Interviewer: The target is a DUF982 domain-containing protein from Hyphomicrobiales: MTQGWFSRPVEVAVGVAGSIRHISNAQQAVELLTGQWRDAGSVLHGAALRACRRAMTGDVPADNAREAFISAAREAHVLIE

The starting antibody Fv is: VH: QVQLQESGPGLVKPSETLSLTCTVSGFIDEDDEFHWVRQAPGKGLEWLGVIYVDGGTNYNTPFTSRLTISVDTSKNQFSLKLSSVTAADTAVYYCARGGRGPLEHWGQGTLVTVSS VL: EIVLTQSPDFQSVTPKEKVTITCRASQSVSSDLHWYQQKPDQSPKLLIKHATTLVSGIPSRFSGSGSGTDFTLTINSLEAEDAATYYCQQMLSGSVTFGQGTKLEIK

Modelled complex:
Amino acid sequence: MTQGWFSRPVEVAVGVAGSIRHISNAQQAVELLTGQWRDAGSVLHGAALRACRRAMTGDVPADNAREAFISAAREAHVLIE
Amino acid sequence: QVQLQESGPGLVKPSETLSLTCTVSGFIDEDDEFHWVRQAPGKGLEWLGVIYVDGGTNYNTPFTSRLTISVDTSKNQFSLKLSSVTAADTAVYYCARGGRGPLEHWGQGTLVTVSS
Amino acid sequence: EIVLTQSPDFQSVTPKEKVTITCRASQSVSSDLHWYQQKPDQSPKLLIKHATTLVSGIPSRFSGSGSGTDFTLTINSLEAEDAATYYCQQMLSGSVTFGQGTKLEIK
């Protein structure tokens, strides 16, 4: 297993204060997706979680997981664009 | 080698429910996902939906009110129910397995005709 | 919904020629674009995954390229057995769509 490094980080707002975090790999994305996620259980949330885990096992390119994570983060209104 | 086989009635009357089963030979693990795809005669491929080993589903939008996909891991089977069928639902129905990539394994397909 | 548009819809080809088929996505799918071959009365068969990765057992005359929205399947030296319909497919975010298909026939 690897961390699944993204070619570019994804910036997201976390917590009640909206602190900006840089999510640089699939492992970090999984940690965030399995925490207190606003839309837990949505189709996009599930797709992002599966893609990020598969990127860590080498079954999916890391940047495909990055794109899936961006979609989930946009749905949850935490994506910093 | 993983093999998938569709089974079910080849003829269904309009307004009734189309019901198919896909039997998976070989090992199923937590990363597997199972898809239904159909193809009307002379037409292209149309994705219907997916079921994951944990029972989660995602359906193609036009089918959300009519489609139910379920899994029975103790029998290595997953199934399709499509309610209120019309002649437009006449197609070859394929089951397919993914999970470590796109759809690498497909069943042979079963033709379902919707006719009075 | 992400729409995949293939070009051409149909092509009549001569053996040993190079053939290209394109697929354009309505929005970026990164490299989540896969190619299938379907011969008459057969199930689809995966050829290329993740835009460029040749599936084990597929002849090396097949190759894929592209990322984002524009993708190409190439058959470098067409053989008679390659007469089939080809589909591109994406499954980004868990929803699947297929292109409309490109049919290749031998002249």

Designer: All structures and binding effects here are computed predictions, not experimental measurements.

Interviewer: With each chain numbered sequentially, the first step is VL G94->S, at a CDR-L3 glycine that grazes target A47. Would this variant be preferred over the start?

Designer: No, the start is predicted to bind far better. The variant has no reliable docking arrangement. There may be little room for a side chain, or the loop may need glycine's backbone freedom.

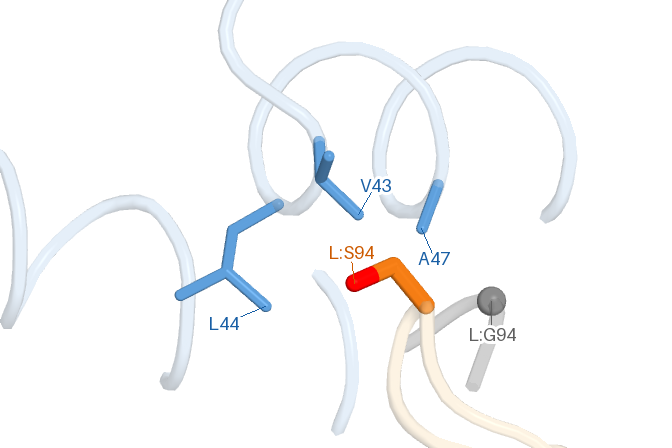
VL G94->S is overlaid on the earlier pose, with the old residue gray, the new one orange, and target V43, L44 and A47 blue. Here and below, any dashes link polar atoms that lie close in one sampled model; some don't hold up in repeat predictions, and the text doesn't count them.

Interviewer: VL D32, in CDR-L1, has a backbone hydrogen bond with target N64. Does D32->H compromise recognition?

Designer: Yes, predicted recognition suffers badly. No clear binding mode emerges, so I can only suspect the ring's bulk or the lost negative charge.

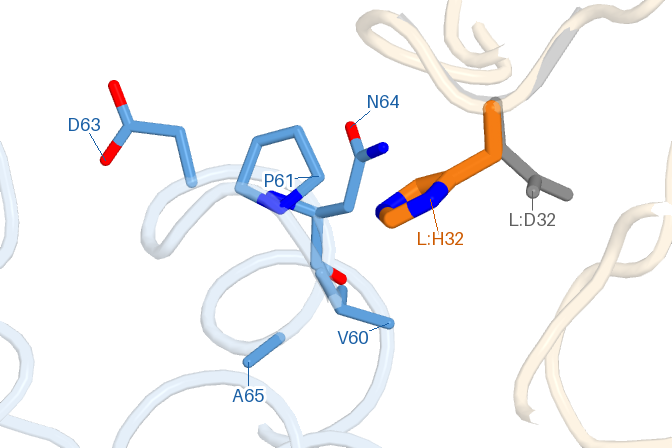
VL D32->H is overlaid on the earlier pose near target P61, D63 and N64.

Interviewer: VH Y52, in CDR-H2, lies against target R50 and hydrogen-bonds to it. After Y52->R, does the antibody bind more or less avidly?

Designer: Far less avidly, by prediction, and its placement becomes uncertain. Arginine removes the aromatic ring and would probably repel R50.

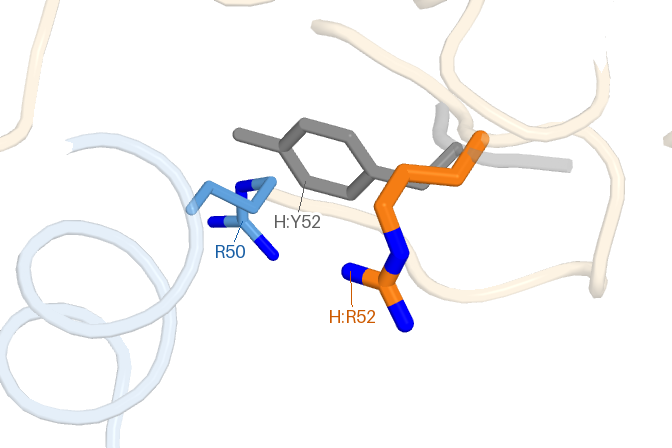
VH Y52->R is overlaid on the earlier pose beside target R50.

Interviewer: VL S30, in CDR-L1, hydrogen-bonds to target N64. Should S30->A go into affinity maturation?

Designer: Yes, it greatly boosts predicted binding and gives the best design so far. Alanine nestles against target N64 and E67. This helical patch may suit a methyl group better than a hydroxyl, which must shed water to make its bond.

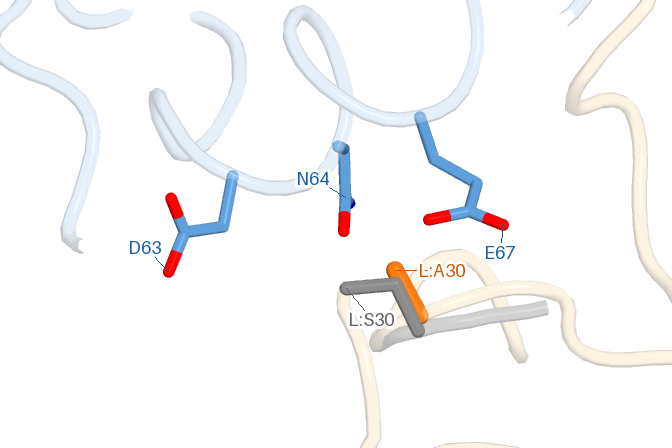
VL S30->A is shown with target D63, N64 and E67.

Interviewer: VH Y52->E swaps the ring on target R50 for an acid. True or false: it would outperform the best design so far.

Designer: False, it is predicted to fall far short, with no dependable pose. Glutamate could in principle pair with arginine, but opposite charge apparently cannot stand in for tyrosine's flat face.

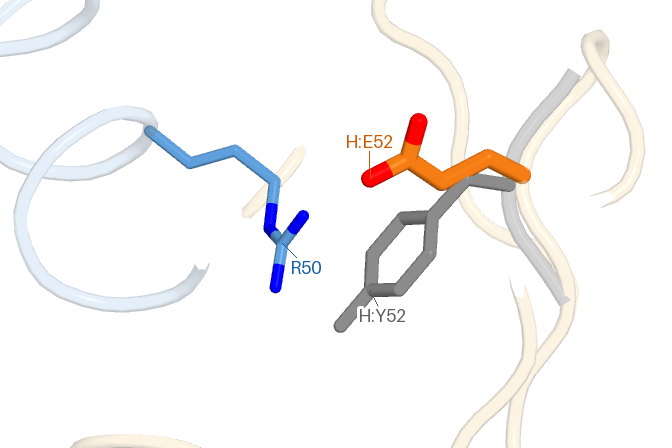
VH Y52->E is overlaid on the earlier pose beside target R50.

Interviewer: VL D32 now only brushes target N64. Would D32->E be preferred?

Designer: No, the aspartate version is expected to bind far better, and the variant finds no convincing fit. The charge is unchanged, so together with histidine this suggests that side-chain size matters.

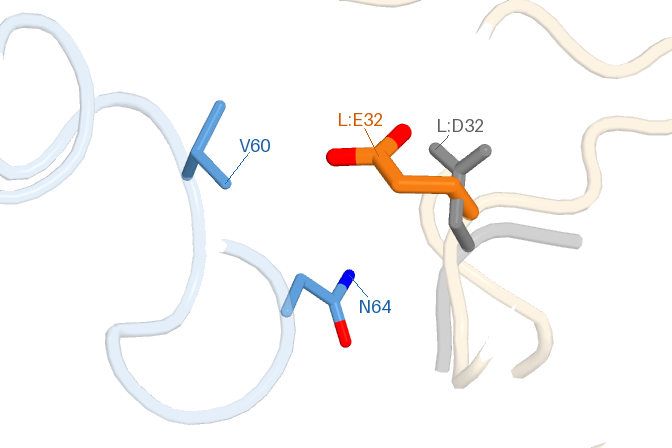
VL D32->E is shown with target V60 and N64.

Interviewer: VL A30 rests against target N64 and E67. Does A30->N compromise recognition?

Designer: Yes, severely in the prediction, which leaves the complex poorly defined. A larger, polar amide probably fits badly where the methyl sits.

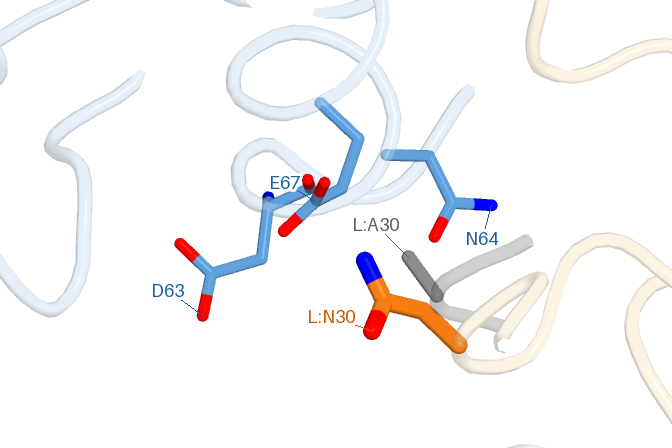
VL A30->N is shown with target D63, N64 and E67.

Interviewer: VH Y52->Q puts a neutral amide in place of the tyrosine bonded to target R50. Is binding more or less avid?

Designer: Much less avid, as modelled, with no trustworthy placement. Glutamine can still form hydrogen bonds, so the missing ring is the likelier problem.

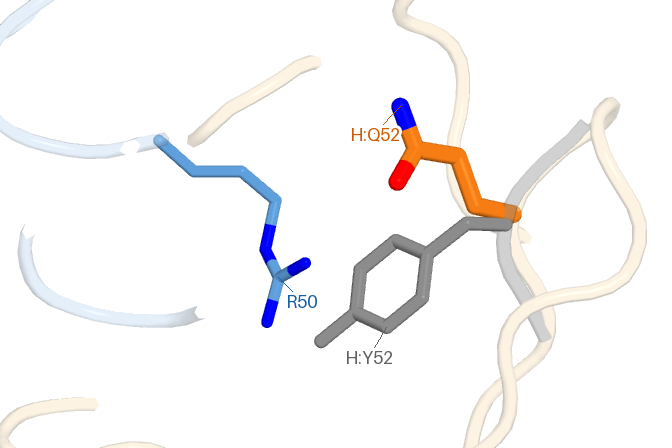
VH Y52->Q is overlaid on the earlier pose beside target R50.

Interviewer: VL S93, in CDR-L3, skims target V43, L44, A47 and S71. Should S93->T go into affinity maturation?

Designer: Yes, it improves computed binding and joins VL A30 in the best design so far. Threonine settles against target L44, its extra methyl probably supplying nonpolar surface for the leucine.

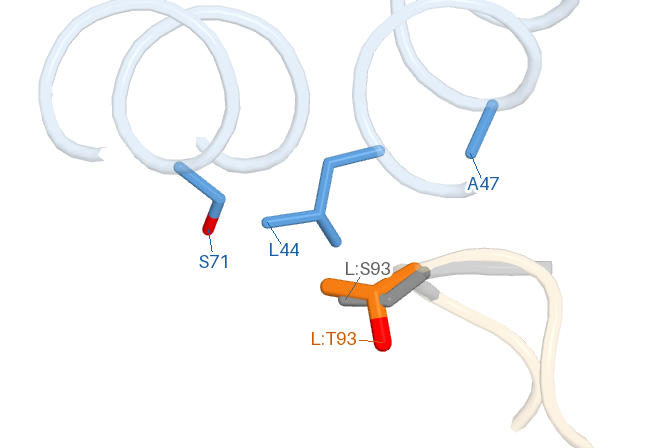
VL S93->T is shown with target L44, A47 and S71.

Interviewer: True or false: VH Y52->K, replacing the ring against target R50 with lysine, would outperform that design.

Designer: False, it is expected to underperform heavily, and its docking is unresolved. Charge repulsion may contribute, but the loss of tyrosine's ring is common to the basic, acidic and neutral replacements.

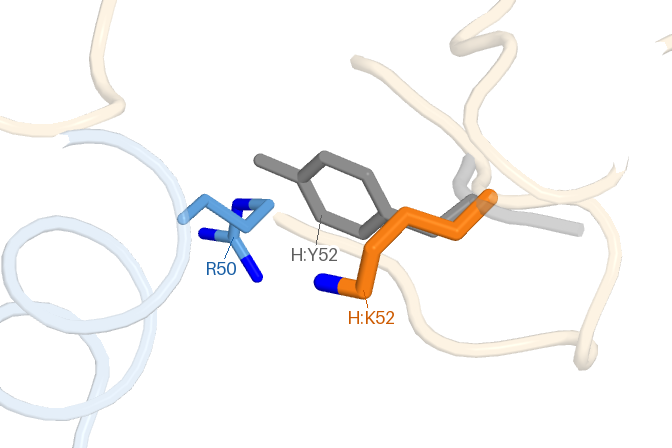
VH Y52->K is overlaid on the earlier pose beside target R50.

Interviewer: VL G94 still has just a glancing contact with target A47. Would G94->A be preferred?

Designer: No, the glycine version is predicted to bind far better. Alanine only grazes target V43, A47 and R50, which doesn't explain so large a drop. As with serine, tight space or backbone strain is plausible.

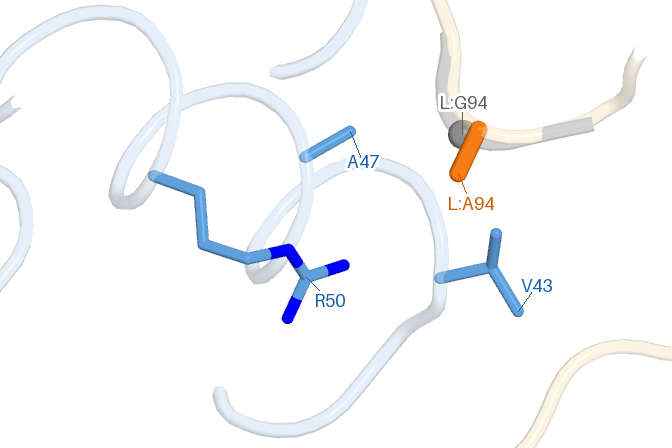
VL G94->A is shown with target V43, A47 and R50.

Interviewer: VL A30->I enlarges the nonpolar group on target N64 and E67. Does it compromise recognition?

Designer: Yes, modelled recognition falls sharply. Isoleucine keeps both contacts and reaches target D63, but VL T93 loses its hold on target L44. The bulk may nudge the partners out of register.

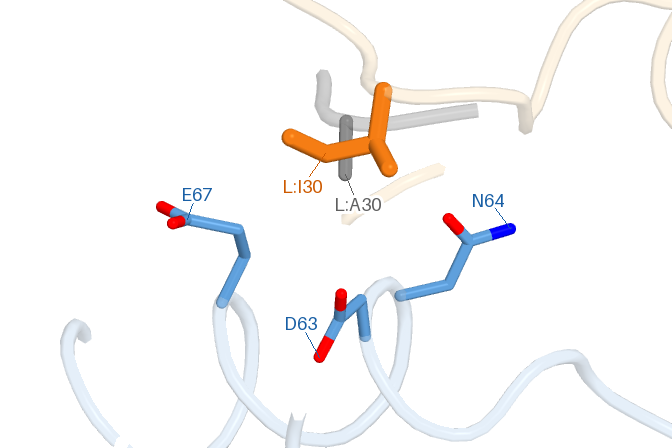
VL A30->I is shown with target D63, N64 and E67.

Interviewer: VL L92, in CDR-L3, also leans on target N64 and E67. After L92->N, is binding more or less avid?

Designer: Far less avid in the prediction, with no settled orientation. Although those target residues are polar, leucine probably covers their carbon portions better than a polar amide can.

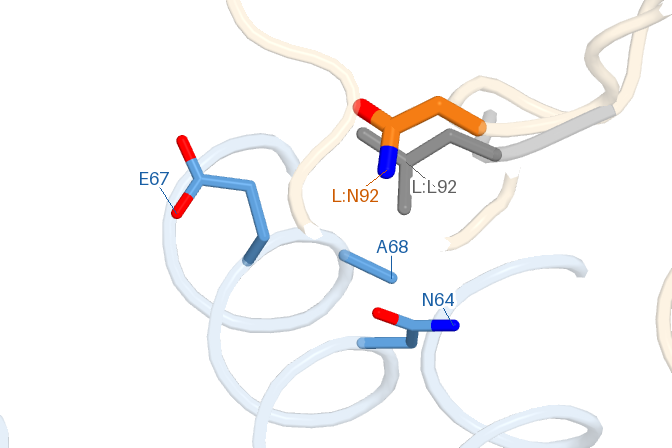
VL L92->N is overlaid on the earlier pose near target N64, E67 and A68.

Interviewer: VH G99, in CDR-H3, makes a backbone hydrogen bond to target R54. Should G99->E go into affinity maturation?

Designer: No, it strongly undermines predicted binding. The bond disappears, and glutamate makes no lasting contact with the target. A side chain may keep the backbone from approaching R54, which already has an acidic partner in VH E33.

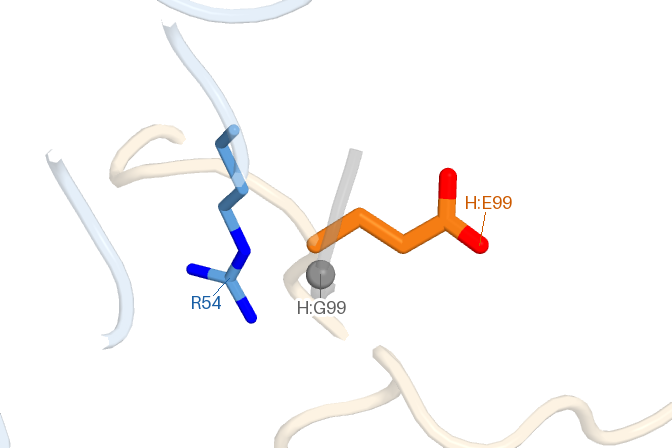
VH G99->E is shown with target R54.

Interviewer: VL L92->G removes the side chain lying on target N64 and E67. True or false: it would outperform the best design so far.

Designer: False, computed binding is much poorer and the pose is uncertain. Like asparagine, glycine gives up leucine's nonpolar surface, and it may also loosen the loop.

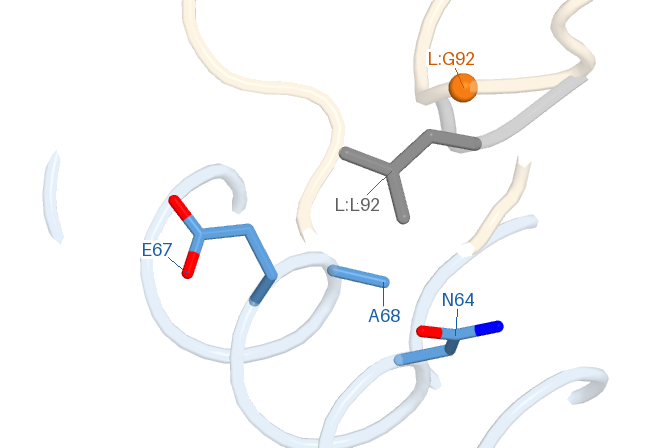
VL L92->G is overlaid on the earlier pose near target N64, E67 and A68.

Interviewer: VL S95, in CDR-L3, has no consistent contact with the target. Would S95->L be preferred?

Designer: Yes, it is predicted to bind better and is carried forward. Leucine reaches target V43, probably extending the hydrophobic contact that VL T93 makes with neighbouring L44.

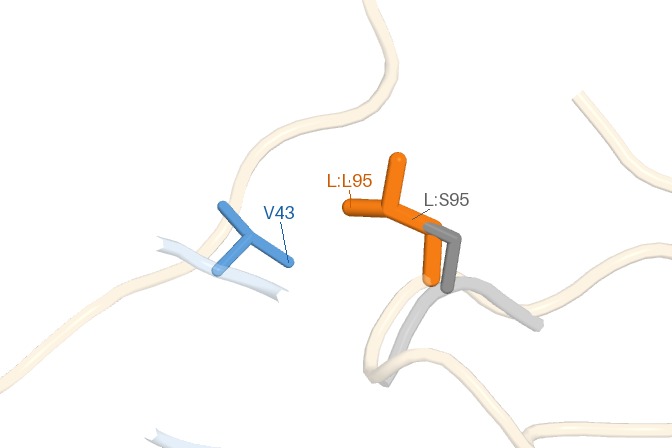
VL S95->L is shown with target V43.

Interviewer: VH N58, in CDR-H2, also sits against target V43. Does N58->D compromise recognition?

Designer: Yes, predicted recognition declines. Aspartate forms a salt bridge with target R54, but the antibody shifts, this position leaves V43, and VL L92 comes off target A68. The new pairing seems not to repay the lost packing.

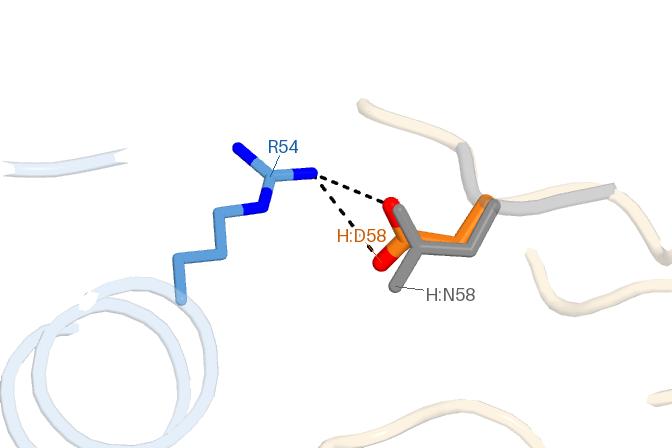
VH N58->D is shown with target R54, with the earlier binder overlaid on the new pose.

Interviewer: Which design is best overall?

Designer: The one carrying VL S30->A, S93->T and S95->L, predicted to bind far better than the start and with a confidently modelled interface: VH: QVQLQESGPGLVKPSETLSLTCTVSGFIDEDDEFHWVRQAPGKGLEWLGVIYVDGGTNYNTPFTSRLTISVDTSKNQFSLKLSSVTAADTAVYYCARGGRGPLEHWGQGTLVTVSS VL: EIVLTQSPDFQSVTPKEKVTITCRASQSVASDLHWYQQKPDQSPKLLIKHATTLVSGIPSRFSGSGSGTDFTLTINSLEAEDAATYYCQQMLTGLVTFGQGTKLEIK

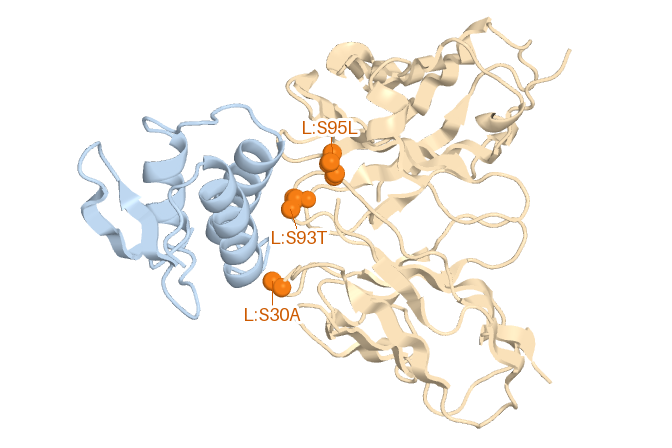
The whole final complex shows the target in pale blue, the binder in pale orange, and side chains that differ from the start as orange spheres.

Interviewer: What does this target want from a binder?

Designer: The predictions favor a specific hold on two helical arginines. Target R50 takes the ring and hydroxyl of VH Y52, though other aromatics are untested. Target R54 takes a salt bridge from VH E33 and backbone hydrogen bonds from VH D31 and G99.

Around target N64 and E67, they favor nonpolar side chains of matching size: a small alanine at VL 30 and a leucine at VL 92. Beside these, VL S31 hydrogen-bonds to N64 and VL S28 to E67. The hydrophobic pair, target V43 and L44, suits leucine at VL 95 and threonine at VL 93, with VH N58 kept neutral. VH R100 and VL H50 rest on target loop residues D59 and P61, though no replacement probes their importance.

The predictions argue against adding side chains at VL G94 or VH G99, enlarging VL A30 or D32, and trading established packing for a charge that merely looks complementary.